# Single-residue edits to a minibinder against a bacterial DUF4180 domain-containing protein

A helical glycine, with tyrosines and aliphatic residues around it, marks the site considered here on a bacterial DUF4180 domain-containing protein. No binding was measured; all structures and outcomes are computed predictions.

Target sequence: MEIIEHSLKGIKVAEVISNEIIIQNLEDAIDLMGNIYYQGFDKLILYQKNITADFFDLKTKLAGDILQKFAQYQLPLIIIGDFSIYSSKSLNDFIYESNQGRQVRFQSSLNEALNVL

Starting binder sequence: MRRLSRRERRERVKRRYERLARQAEALLESMRRVRRELSGEERERRLERIGRGFDLIMEAMEFILAALDPPSEEEGRERGRELRRRAEELRR

The 92-residue binder meets the target with two helices. Helix 1 runs past target Asp31 and Tyr38, while helix 2 covers the glycine, Gly34, along with target Ile30, Met33, Tyr37 and Tyr73. Each mutant carries one binder edit and is compared with the parent sequence, the best design at that point.

## Arg19Thr

The binder bearing Arg19Thr is predicted to engage the target about as tightly as the parent sequence does. Arg19, on helix 1, forms a salt bridge with target Asp31, whereas threonine makes no lasting contact. Binder Arg16 loses its packing against Asp31 but keeps its own salt bridge, which may make that of Arg19 dispensable. The edit is not kept.

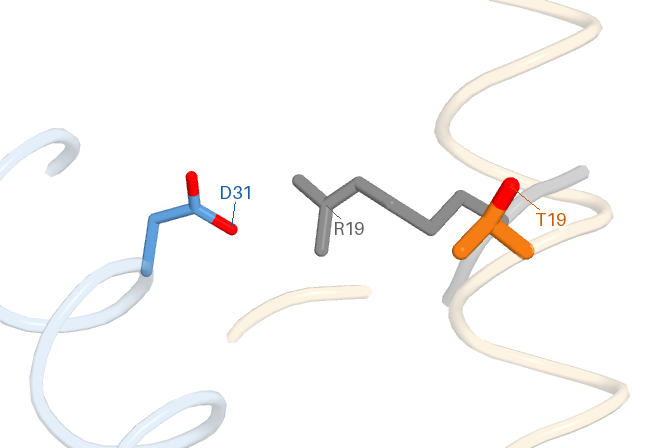
Arg19Thr beside target Asp31, with the old side chain in gray, the new one in orange and the target in blue. These views use one predicted model apiece and draw its polar contacts as dashes; the discussion ignores those that don't recur across predictions.

## Leu56Met

In the Leu56Met mutant, the predicted interaction is greatly weakened. Leu56, on helix 2, rests against target Met33, Gly34, Tyr37 and Tyr73; with methionine, the binder cannot be placed reliably. Both residues are hydrophobic, so this patch probably also needs the compact, branched shape of leucine. Leu56 stays.

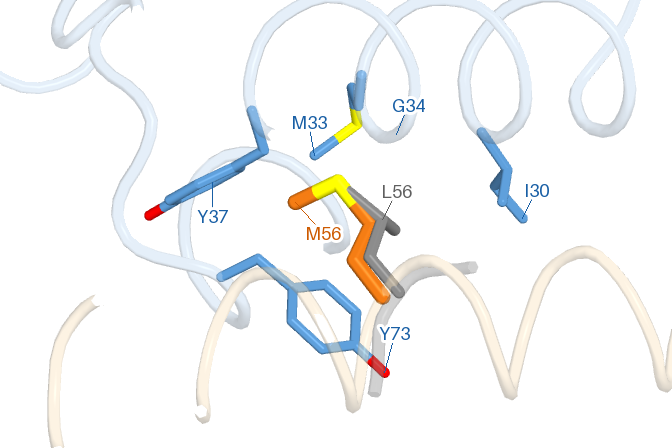
Leu56Met among target Ile30, Met33, Gly34, Tyr37 and Tyr73.

## Leu27Arg

In modelled binding, the Leu27Arg mutant is severely impaired. Leu27, on helix 1, lies against the ring of target Tyr38, and the mutant yields no dependable complex. A long, charged side chain seems ill suited to this nonpolar contact, and the edit is dropped.

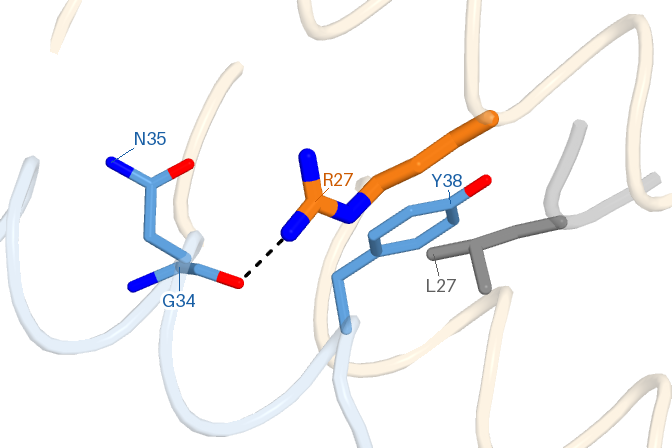
Leu27Arg near target Gly34, Asn35 and Tyr38.

## Arg52Asn

With Arg52Asn, the binder is expected to hold the target about as tightly as the parent sequence does. Arg52, on helix 2, hydrogen-bonds to target Tyr37 and leans on it and on Gln74; asparagine keeps only the Tyr37 packing. Neighbouring contacts shift, perhaps in compensation: binder Leu27 reaches target Tyr37 and binder Leu56 reaches target Ile30, although binder Gln23 leaves target Tyr38. The edit is not adopted.

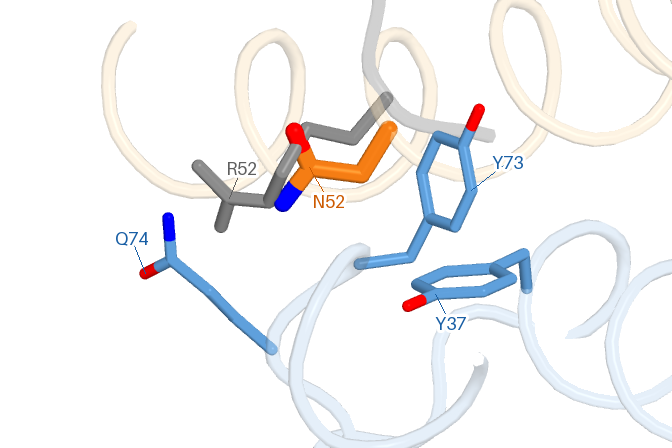
Arg52Asn with target Tyr37, Tyr73 and Gln74.

## Asp55Tyr

In the Asp55Tyr mutant, the computed interaction is essentially preserved. Asp55, on helix 2, only grazes target Tyr73, and tyrosine does the same, so the added ring finds little to stack against. Binder Leu56 gains a contact with target Ile30 to no clear benefit. The parent sequence stands.

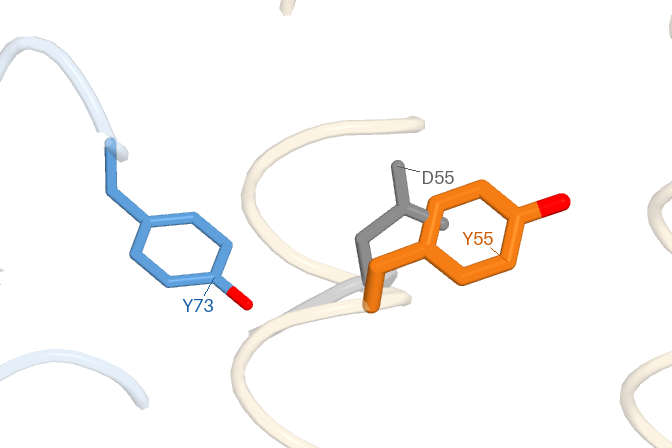
Asp55Tyr beside target Tyr73.

## Gly53Leu

Predicted binding of the Gly53Leu mutant is strongly impaired. Gly53, on helix 2, lightly brushes target Tyr37, and with leucine no trustworthy arrangement emerges. The absence of a side chain probably lets the helix approach the target closely. Glycine is retained.

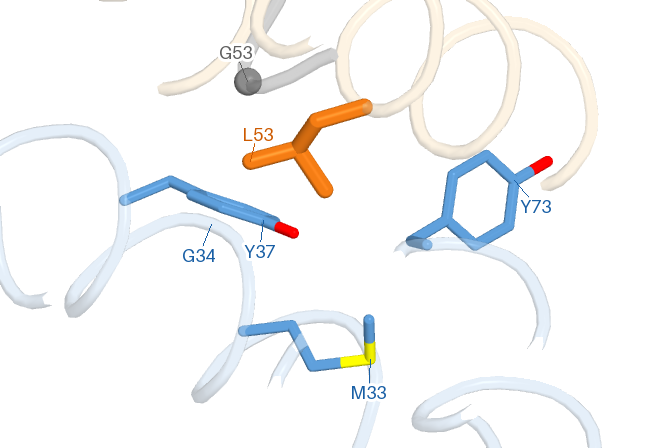
Gly53Leu with target Met33, Gly34, Tyr37 and Tyr73.

## Arg19Ile

The binder bearing Arg19Ile is modelled as engaging the target about as tightly as the parent sequence does. Like threonine, isoleucine gives up the salt bridge to target Asp31 and forms no stable replacement, again suggesting that this bridge contributes little. The edit is not carried forward.

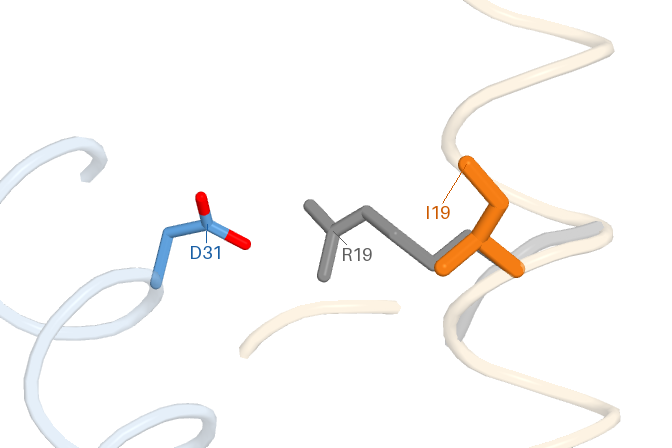
Arg19Ile beside target Asp31.

## Arg19Tyr

In the Arg19Tyr mutant, the predicted interaction is sharply weakened. The binder has no reliable position on the target. Losing the bridge to target Asp31 is an unlikely cause, since threonine and isoleucine are tolerated; the bulky ring may instead be hard to accommodate. Arg19 stays.

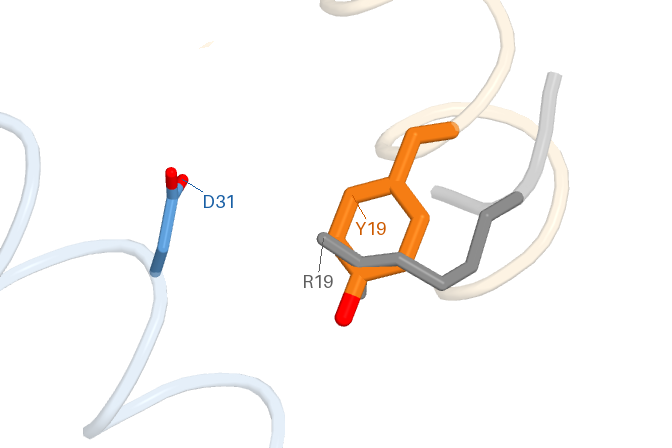
Arg19Tyr beside target Asp31.

## Glu59Gln

In computed binding, the Glu59Gln mutant is improved. Glu59, on helix 2, touches target Ile30, forms a salt bridge with target Lys69 and hydrogen-bonds to target Tyr73. Glutamine hydrogen-bonds to both Lys69 and Tyr73 but leaves Ile30. Binder Arg16 and Phe63 also lose packing against target Asp31 and Leu26, respectively. A neutral amide may cost less to bury beside the hydrophobic patch while still satisfying its polar partners. This mutant becomes the parent sequence.

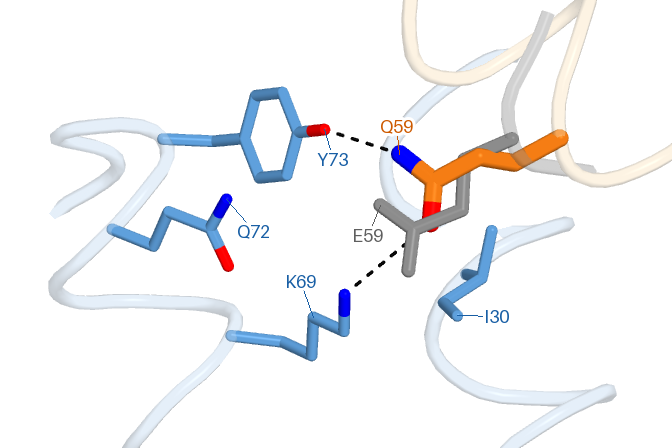
Glu59Gln with target Ile30, Lys69, Gln72 and Tyr73.

## Ala60Met

The binder bearing Ala60Met is predicted to engage the target far less tightly than the parent sequence does. Ala60, on helix 2, just reaches target Ile30 and Asp31, and the mutant cannot be positioned with confidence. Methionine probably lacks room against the target helix. The edit is discarded.

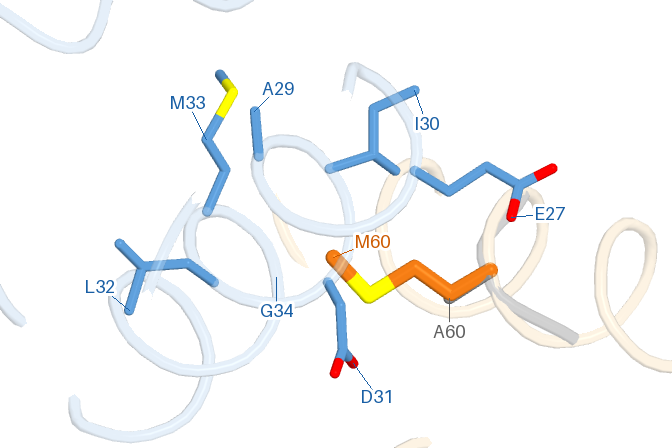
Ala60Met laid onto the parent's pose, with nearby target residues including Glu27, Ile30, Asp31 and Gly34.

## Arg52Phe

In the Arg52Phe mutant, the modelled interaction is strengthened. In the current parent sequence, Arg52 lies against target Tyr37, Tyr73 and Gln74 and hydrogen-bonds to Tyr37 and the Tyr73 backbone. Phenylalanine keeps the packing without the hydrogen bonds. Given that asparagine was also tolerated, those bonds appear dispensable, and an aromatic ring may suit the neighbouring tyrosines better. The edit joins Glu59Gln in the parent sequence.

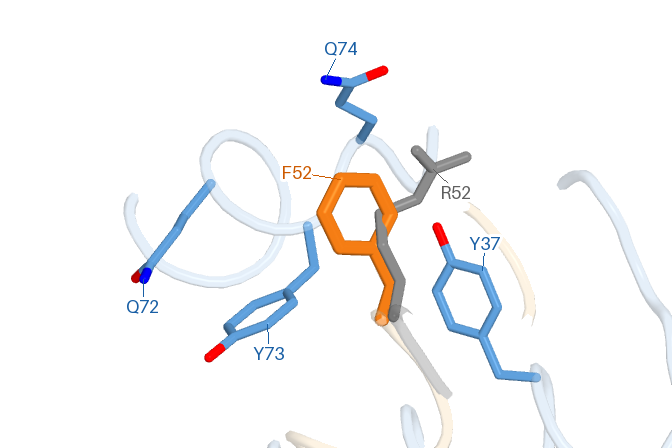
Arg52Phe with target Tyr37, Gln72, Tyr73 and Gln74.

## Leu20Tyr

Expected binding of the Leu20Tyr mutant is heavily impaired. Leu20, on helix 1, scarcely meets target Asp31, whereas tyrosine contacts target Ile30 and Asp31 and hydrogen-bonds to the latter. Binder Arg49 also gains a hydrogen bond to the backbone of target Asp42. These added contacts do not explain the decline. Leu20 is retained.

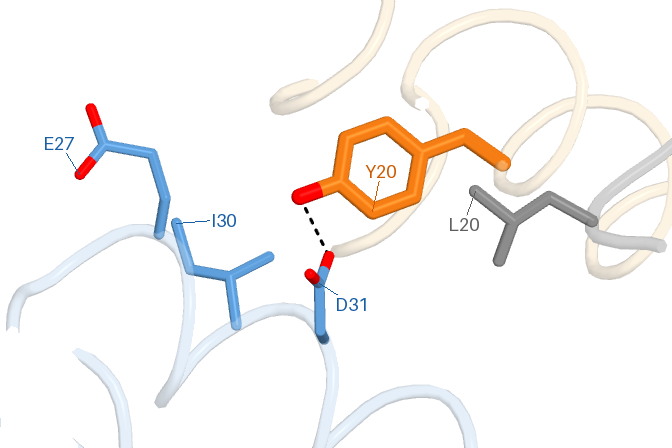
Leu20Tyr near target Glu27, Ile30 and Asp31.

## Leu56Glu

With Leu56Glu, the binder is predicted to hold the target much less tightly than the parent sequence does. No credible complex is obtained. A carboxylate replacing leucine against target Met33, Gly34, Tyr37 and Tyr73 would presumably shed water without finding a countercharge. The edit is rejected.

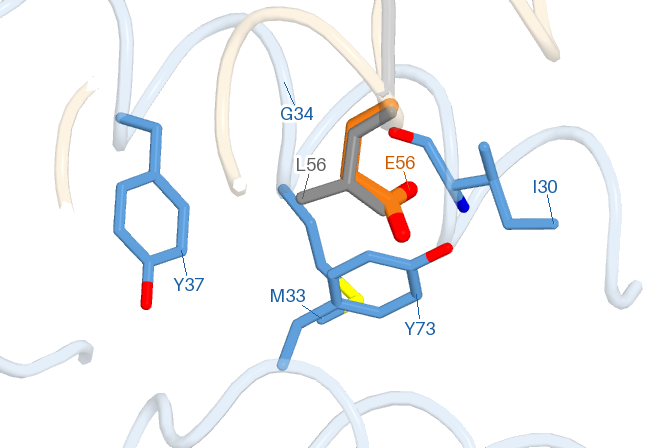
Leu56Glu laid onto the parent's pose, with target Ile30, Met33, Gly34, Tyr37 and Tyr73.

## Ala67Gln

In the Ala67Gln mutant, the predicted interaction is strengthened. Neither alanine nor glutamine at this helix 2 position makes a persistent contact with the target, so the contacts do not account for the gain. The edit enters the parent sequence alongside Glu59Gln and Arg52Phe.

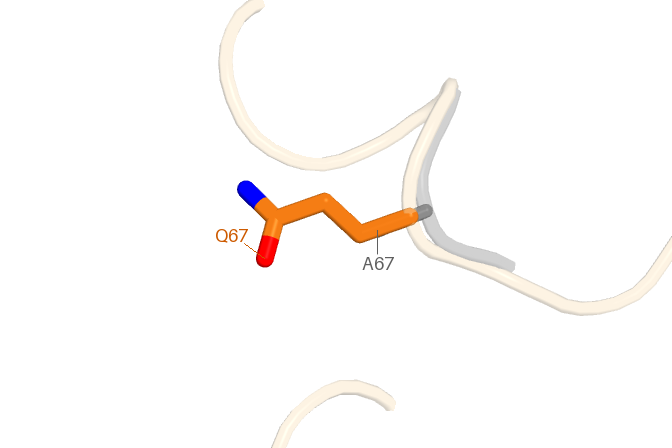
Ala67Gln, with no target residue close enough to be drawn.

## Glu41Ala

In modelled binding, the Glu41Ala mutant is essentially unchanged. Position 41, on helix 2, has no regular target partner with either side chain, which may be why its charge matters little. Binder Arg49 gains a hydrogen bond to target Tyr37 without evident benefit. The edit is not kept.

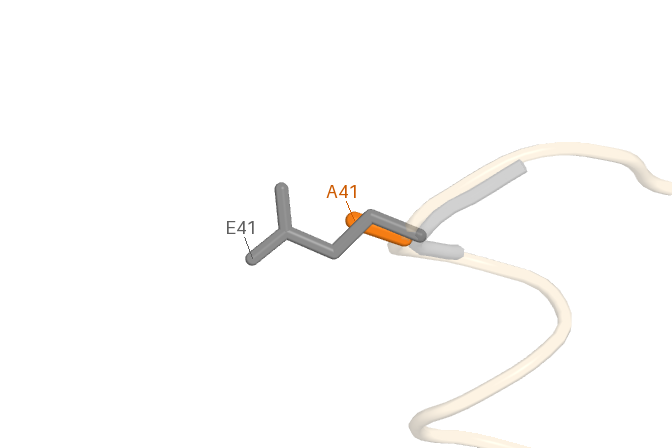
Glu41Ala, with no target residue near enough to show.

## Ala60Thr

The binder bearing Ala60Thr is computed to engage the target far less tightly than the parent sequence does. Threonine presses on target Ile30, which alanine only skims, and binder Arg16 and Arg19 gain salt bridges to target Glu27 and Asp31, respectively. However, binder Leu56 loses target Gly34 and Tyr37, and binder Arg49 also comes off Tyr37. As with methionine, extra bulk here probably keeps helix 2 from seating closely. Ala60 stays.

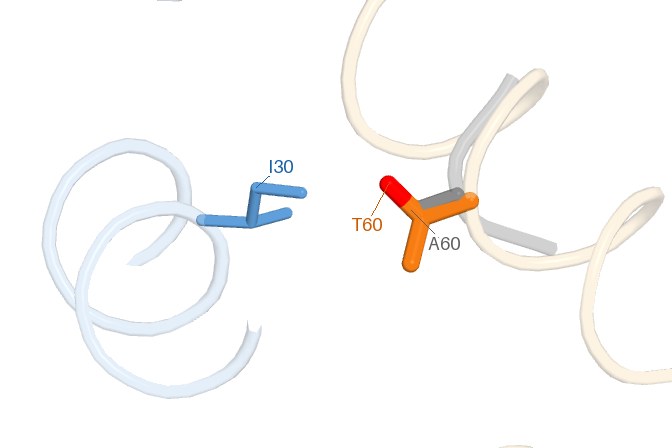
Ala60Thr beside target Ile30, with the parent binder laid onto the mutant's pose.

## Leu56Lys

In the Leu56Lys mutant, the predicted interaction is greatly weakened. Where leucine covers target Met33, Gly34, Tyr37 and Tyr73, lysine leaves the binder's placement uncertain. Burying a charge is probably costly, but the similar result with neutral methionine suggests that shape matters too. The edit is dropped.

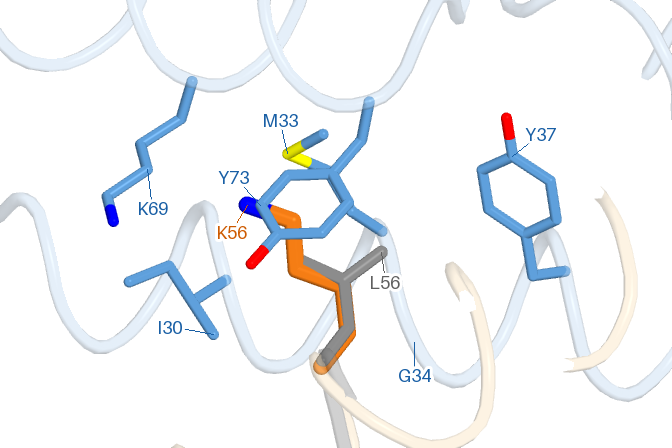
Leu56Lys laid onto the parent's pose, with target Ile30, Met33, Gly34, Tyr37, Lys69 and Tyr73.

## The resulting design

The best design carries Arg52Phe, Glu59Gln and Ala67Gln. Its predicted binding is far better than that of the starting binder, and its interface is modelled with confidence.

Final binder sequence: MRRLSRRERRERVKRRYERLARQAEALLESMRRVRRELSGEERERRLERIGFGFDLIMQAMEFILAQLDPPSEEEGRERGRELRRRAEELRR

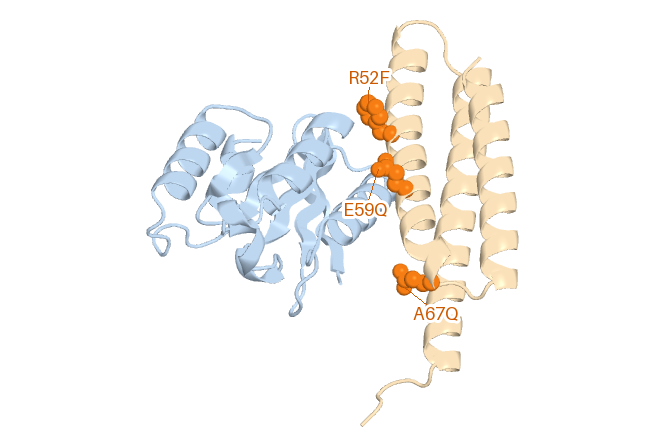
The final complex, with the target in pale blue, the binder in pale orange and the side chains that differ from the start as orange spheres.

The predictions favor a binder helix seated closely over target Gly34, with Leu56 and Ile57 at the centre and very small residues, Gly53 and Ala60, on either side. Around this core they favor nonpolar contacts: binder Phe52 against target Tyr37 and Tyr73, binder Phe63 against target Glu27 and Ile30, and binder Leu27, with Gln23 and Ala26, against target Tyr38.

At binder position 59, a neutral amide is preferred to a carboxylate for pairing with target Lys69 and Tyr73, and glutamine is favored at position 67 for reasons that remain unclear. Binder Arg16 and Arg49 keep salt bridges to target Asp31 and Asp42, though neither arginine is tested by an edit. The predictions disfavor added bulk at binder positions 53 and 60, methionine or a charge at 56, arginine at 27, and tyrosine at 19 or 20.